Researcher: The target is an oxidoreductase from Brevundimonas, possibly a single domain of it: MDVFYCLIHTPEAITPELCVLPGATEVEAVRGLTEVARDWPRLERIDLYRGNHEVRSFAPSDLALVRPIRALAA

The starting design is a 72-residue minibinder: NVIDFEELLKKAEAAGSSEEAVDLVREAVKENKELSDNFDSLVSRLGGNVTEKSMRQILKVMSIAQDSILNQ

Here is the predicted structure of the unmutated complex.
């Protein structure tokens, strides 16, 4: 099964959030993760899955390598 | 056979508890091993605590998985 989704771990909740990701490839799914991460400024970790297989875990430092956060001026 | 996940979600939302909702979905996917295994894995990854939001996302994953099987 080739469904990409992620689990979003935050300090605000004991249970992670589940988010279905677009695309049929890991590259497309990771791009979608950058959009998801923008909605979660206090994110602890995102775990990327492909069906039953954990592909990768992303820490905040890993996500920072993708795109700068502009919200620091707020 | 083809499972109507939109109708299944409505039934799960009408259930009296999260445990009843999980049981309804597990029964509905029982005959499809791949879908059943995926459902059990998702529930386990959420720590067994399946909220309405999480159930909605789970069934979206299941619907996409079923469509993929049908296109093979």
């Amino acid at each position: 099964m080739d469904v990409f989704y992620c689990l979003i771990h935050t300090p605000e909740a004991i249970t992670p959030e589940l988010c279905v990701l677009p695309g049929a490839t890991e590259v497309e799914a990771v791009r979608g993760l950058t959009e998801v991460a923008r909605d979660w400024p206090r994110l602890e970790r995102i775990d990327l899955y492909r069906g039953n297989h954990e592909v990768r875990s992303f820490a905040p430092s890993d996500l920072a390598l993708v795109r700068p956060i502009r919200a620091l001026a707020a | 056979n083809v499972i109507d996940f939109e109708e299944l979600l409505k039934k799960a939302e009408a259930a009296g508890s999260s445990e009843e909702a999980v049981d309804l979905v597990r029964e509905a996917v029982k005959e499809n091993k791949e879908l059943s295994d995926n459902f059990d894995s998702l529930v386990s990854r959420l720590g067994g605590n399946v909220t309405e939001k999480s159930m909605r996302q789970i069934l979206k994953v299941m619907s996409i998985a079923q469509d993929s099987i049908l296109n093979q």

Where do they meet?

Modeller: The binder's third and fourth helices lie against target strands carrying Tyr5, Leu7, Glu17, Leu18, Cys19, Val20 and Tyr49. Target loops add Met1 to Val3, Thr15, Pro16, Gly51 and Asn52. All structures and binding effects here are computed, not measured, and may be mistaken.

Researcher: What does V61I do, in the binder's fourth helix?

Modeller: It gives a large predicted gain and becomes the working design. Val61 rests against the target's Val3 and Tyr5, whereas Ile61 touches Tyr5 and Val20. The extra carbon probably fills this hydrophobic patch better. The binder's Thr51 also picks up a hydrogen bond to target Glu17.

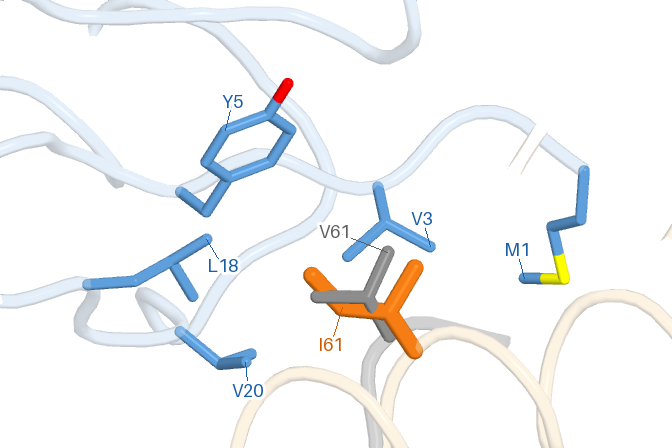
V61I, with the old side chain gray, the new one orange, and target residues including Val3, Tyr5 and Val20 blue. Dashes in these pictures mark polar contacts in a single prediction; the text goes by what most predictions agree on, which may be fewer bonds.

Researcher: What about R45Q with A65P?

Modeller: That design is predicted to bind much more weakly. In helix three, Gln45 keeps arginine's contacts with target Tyr5 and Tyr49 but loses Asn52. Pro65 gives up a faint contact with target Met1 and may distort helix four, since proline lacks a backbone hydrogen-bond donor. Either edit could be responsible.

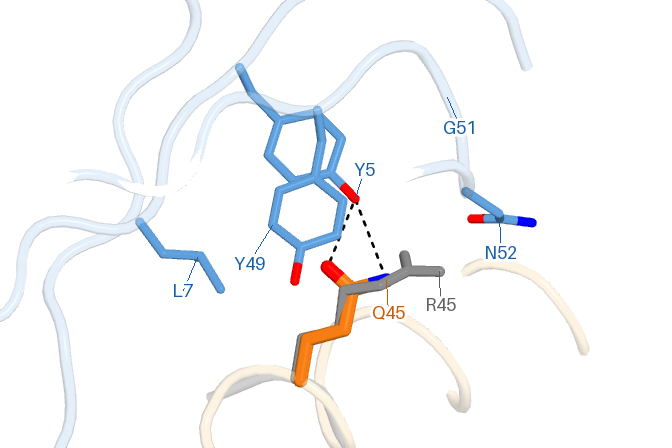
R45Q beside target Tyr5, Tyr49 and Asn52.

Researcher: And I64W with S68L, near the end of helix four?

Modeller: A large predicted loss. Trp64 keeps isoleucine's contact with target Val3 and adds Asp2, while neither Ser68 nor Leu68 steadily touches the target. The contacts don't explain the drop.

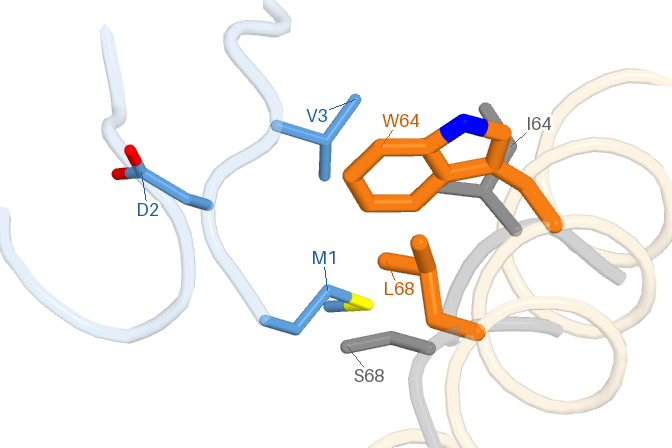
I64W and S68L near target Met1, Asp2 and Val3.

Researcher: How does S41H fare in helix three?

Modeller: It is predicted to bind more weakly, so serine stays. His41 presses against target Asn52, which serine only grazes, but the backbone of binder Asn49 loses its hydrogen bond to target Thr15. The new contact may not repay that cost.

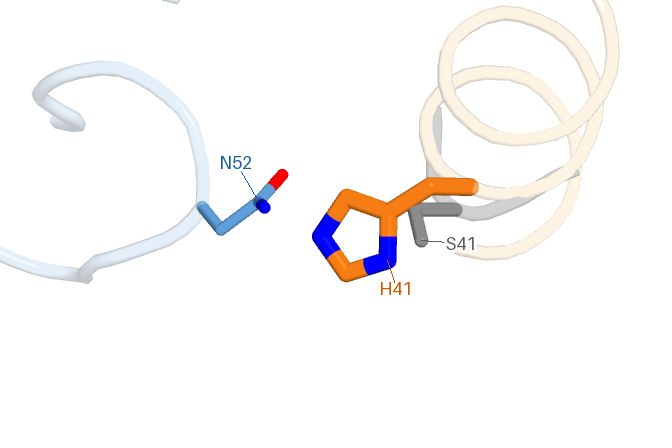
S41H next to target Asn52.

Researcher: What happens with L42R and S54E?

Modeller: Predicted binding falls sharply, and the binder cannot be placed reliably. In the working design, Leu42 lies against target Tyr5, and Ser54 hydrogen-bonds to target Glu17 and the Leu18 backbone. Arginine might bury a charge, and glutamate might repel Glu17.

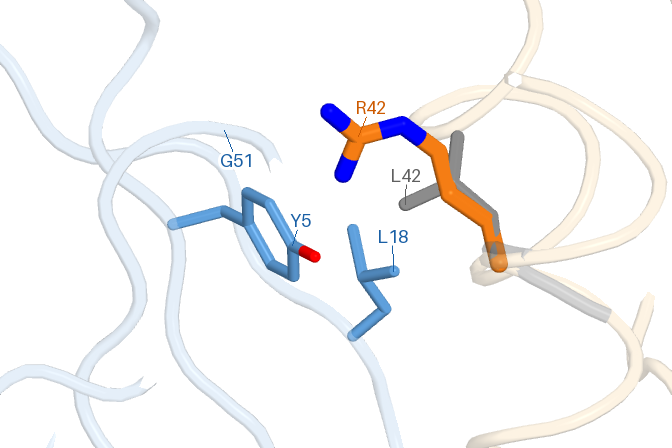
L42R, laid onto the earlier design's pose, with target Tyr5, Leu18 and Gly51.

Researcher: And N49L in the binder's loop, together with S54P?

Modeller: This pair brings a large predicted loss. Leu49 loses the backbone hydrogen bond to target Thr15, and Pro54, in helix four, cannot make serine's bonds to target Glu17 and Leu18. Binder Thr51 also leaves Glu17, so this polar edge seems to loosen.

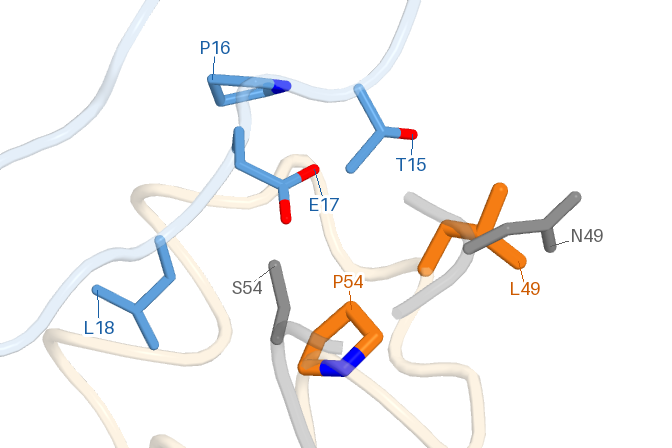
S54P and N49L along target Thr15 to Leu18.

Researcher: What about L42A with L46M, both in helix three?

Modeller: The design is predicted to bind far more weakly. Met46 trades target Pro16 for Leu7, Glu17 and Leu18, but Ala42 only skims the target Tyr5 ring that leucine covers. A gap there is a plausible cause, though the edits aren't separated.

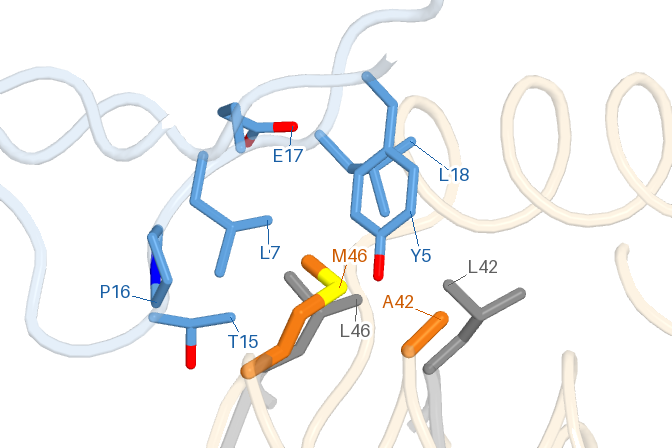
L46M and L42A with target Tyr5, Leu7, Pro16 and Leu18.

Researcher: How about R45L with Q57H?

Modeller: A predicted gain, and both edits enter the working design. Leu45 gives up arginine's hydrogen bonds to target Tyr5 and Asn52 and lies against Tyr5 and Tyr49, whose rings may suit a nonpolar partner. In helix four, His57 keeps glutamine's contacts with target Leu18, Cys19 and Val20, including the bond to Val20's backbone. Binder Ile58 also reaches Leu18.

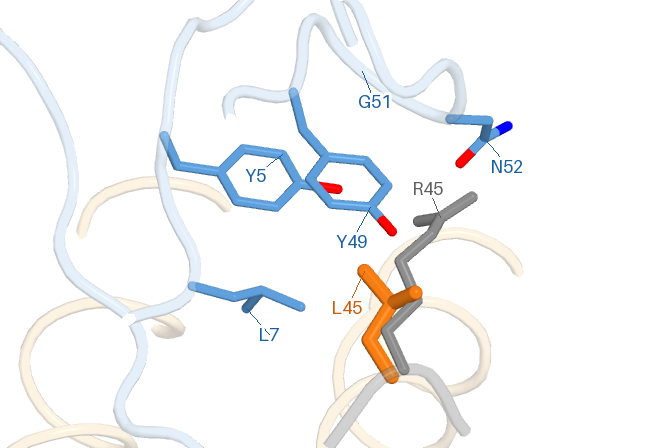
R45L among target Tyr5, Leu7, Tyr49 and Asn52.

Researcher: What do N38L and S41H do together in helix three?

Modeller: The design is predicted to bind more tightly, so both are carried forward. Leu38 keeps asparagine's contact with target Met1 and adds Gly51. Where serine only brushes target Asn52, His41 meets Asn52 and Tyr49 and hydrogen-bonds to Tyr5. S41H alone is a predicted loss in the earlier setting, so histidine's value may depend on neighbours such as Leu38 and Leu45.

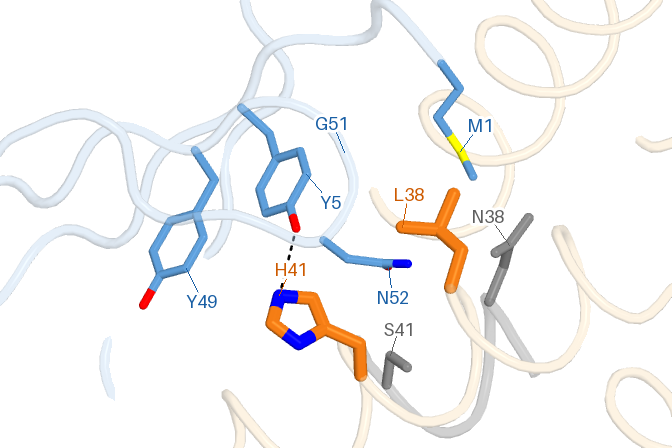
S41H and N38L with target Met1, Tyr5, Tyr49, Gly51 and Asn52.

Researcher: And K60T with I61Q?

Modeller: The predicted loss is large, with no dependable bound arrangement. In the working design, Lys60 leans on target Val20, and Ile61 touches Val3, Tyr5, Leu18 and Val20. A polar amide probably suits that hydrophobic cluster poorly, and the shorter threonine may contribute.

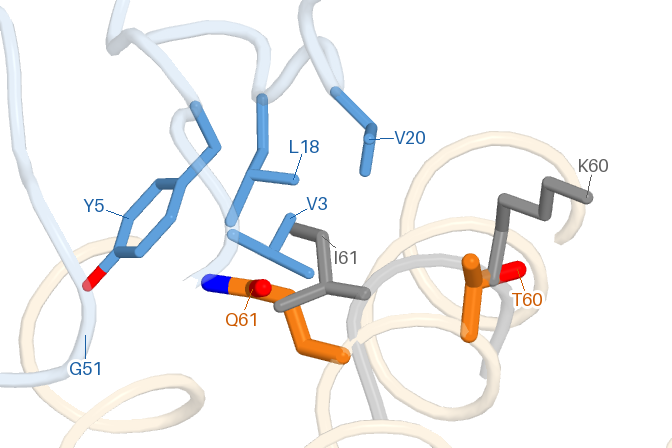
I61Q and K60T with target Val3, Tyr5, Leu18 and Val20.

Researcher: What follows from H41T with H57W?

Modeller: Weaker predicted binding. Thr41 hydrogen-bonds to target Asn52 but loses both tyrosines, and binder Leu45 also comes off Tyr5. Trp57 stays on the same target strand, with its backbone bond moved from Val20 to Leu18. Uncovering Tyr5 may be the cost.

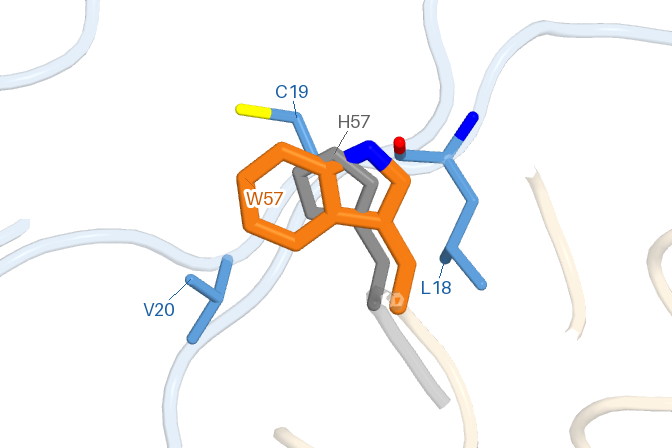
H57W against target Leu18, Cys19 and Val20.

Researcher: What about I58Y in helix four?

Modeller: It is a predicted loss. Tyrosine touches target Leu18 as isoleucine does, but neighbouring His57 loses target Cys19 and its bond to the Val20 backbone. The larger ring may nudge the helix off that strand.

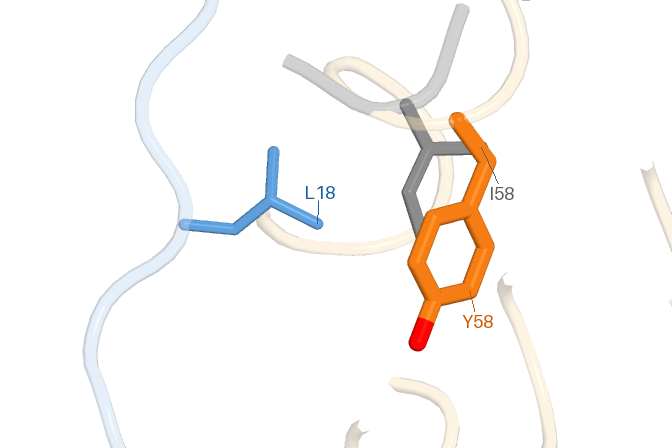
I58Y beside target Leu18.

Researcher: And K53R, in the same helix?

Modeller: Predicted binding is essentially unchanged, and the working design keeps lysine. Both side chains form a salt bridge with target Glu17. Arginine adds packing there and a hydrogen bond to the target's Leu18 backbone without evident benefit, so the shared charge may be what counts.

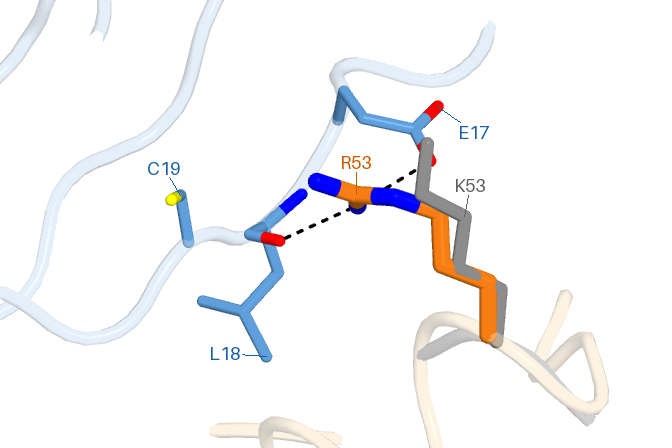
K53R near target Glu17, Leu18 and Cys19.

Researcher: How do L9I and I61V fare?

Modeller: That design is predicted to bind more weakly. Position 9, in helix one, has no stable target contact either way. Val61 keeps target Val3 and Tyr5 but loses Leu18 and Val20, and binder His57 loses its backbone bond. This agrees with V61I, although Ile9 could affect the fold.

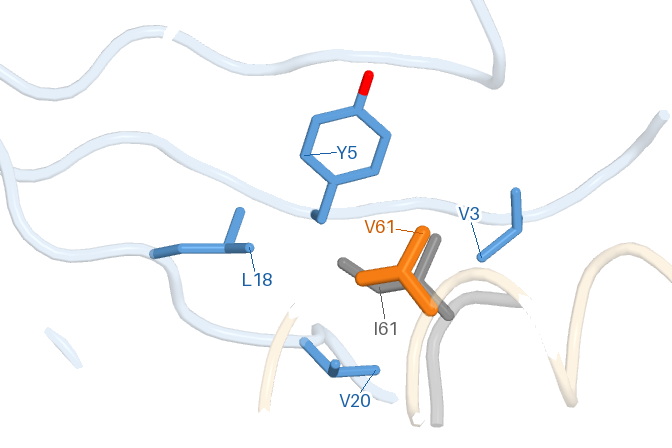
I61V among target Val3, Tyr5, Leu18 and Val20.

Researcher: What does A65W do?

Modeller: It brings a predicted loss. Tryptophan touches target Met1 and Val3 just as alanine does, but binder Leu38 leaves Met1 and Gly51, and binder Ser68 loses a hydrogen bond to the target's Asp2 backbone. The bulk probably crowds this corner.

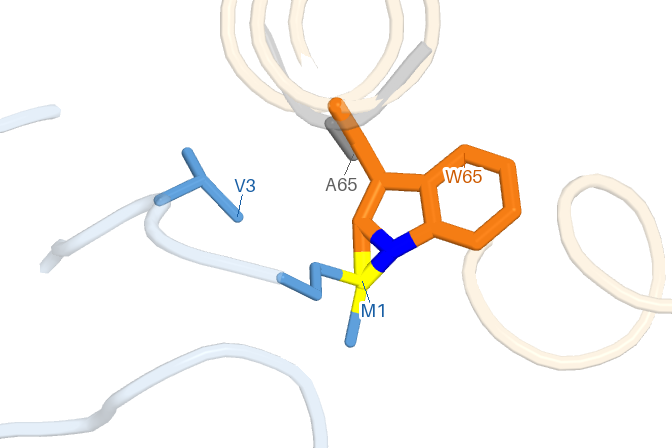
A65W beside target Met1 and Val3.

Researcher: And A65S?

Modeller: Binding is predicted to weaken. Ser65 keeps target Met1 but loses Val3, and binder Ser68 again loses its bond to Asp2. A hydroxyl may suit these nonpolar neighbours less well than alanine's methyl.

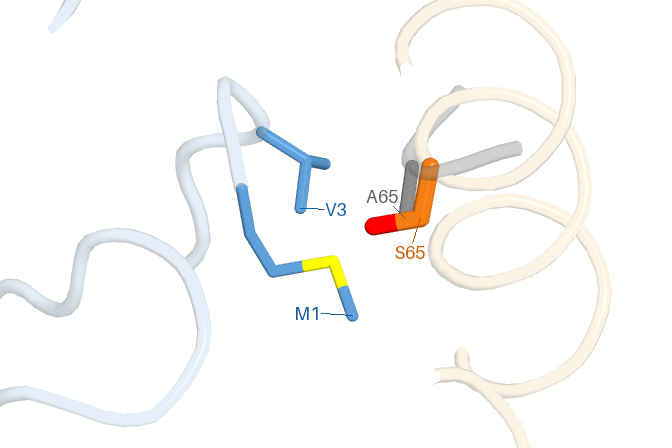
A65S beside target Met1 and Val3.

Researcher: What about H57Q with A65K?

Modeller: The prediction is about level, so neither edit is kept. Gln57 reproduces histidine's contacts. Lys65 loses target Met1, keeps Val3 and forms a salt bridge with Asp2, which may offset what its length disturbs. Binder Leu38 leaves Met1, and Ser68 shifts its bond to the Met1 backbone.

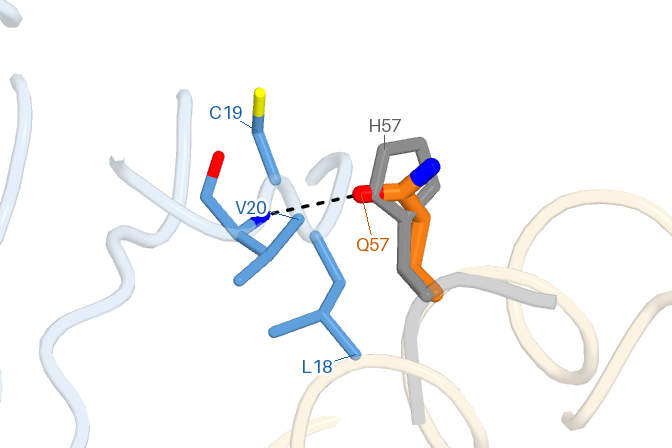
H57Q against target Leu18, Cys19 and Val20.

Researcher: Which design comes out best overall?

Modeller: The one carrying N38L, S41H, R45L, Q57H and V61I: NVIDFEELLKKAEAAGSSEEAVDLVREAVKENKELSDLFDHLVSLLGGNVTEKSMRHILKIMSIAQDSILNQ

It is predicted to bind much more tightly than the start, and its interface is modelled with confidence.

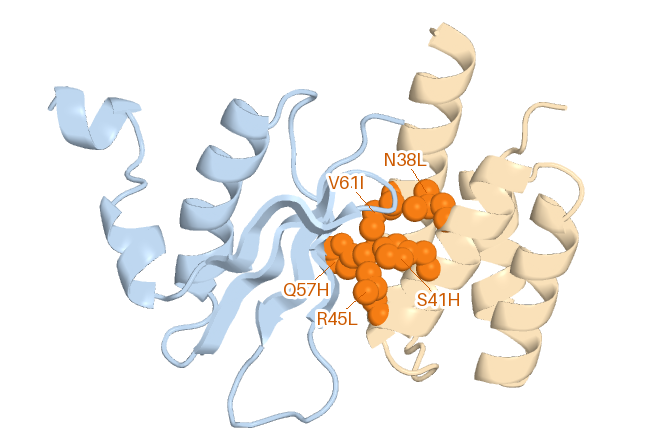
The whole final complex, with the target pale blue, the binder pale orange and side chains that differ from the start as orange spheres.

Researcher: So what does this target want from a binder?

Modeller: The predictions favor aliphatic side chains over its hydrophobic strands. The clearest case is binder Ile61, which spans target Val3, Tyr5, Leu18 and Val20. Ile58 is preferred to tyrosine against target Leu18, and Ala65 to tryptophan or serine beside Met1 and Val3. Leucines at binder positions 38, 42, 45 and 46 extend the cover, though their support comes from paired edits.

Around that core, they favor well-placed polar groups: His41 bonding to target Tyr5 when flanked by leucines, lysine or arginine at 53 facing target Glu17, and histidine or glutamine at 57 for the target's Val20 backbone. They disfavor shrinking core residues or adding bulky aromatics along helix four. From paired edits, they also argue against charged or polar side chains at 42 and 61, an acid near target Glu17, and proline in the fourth helix.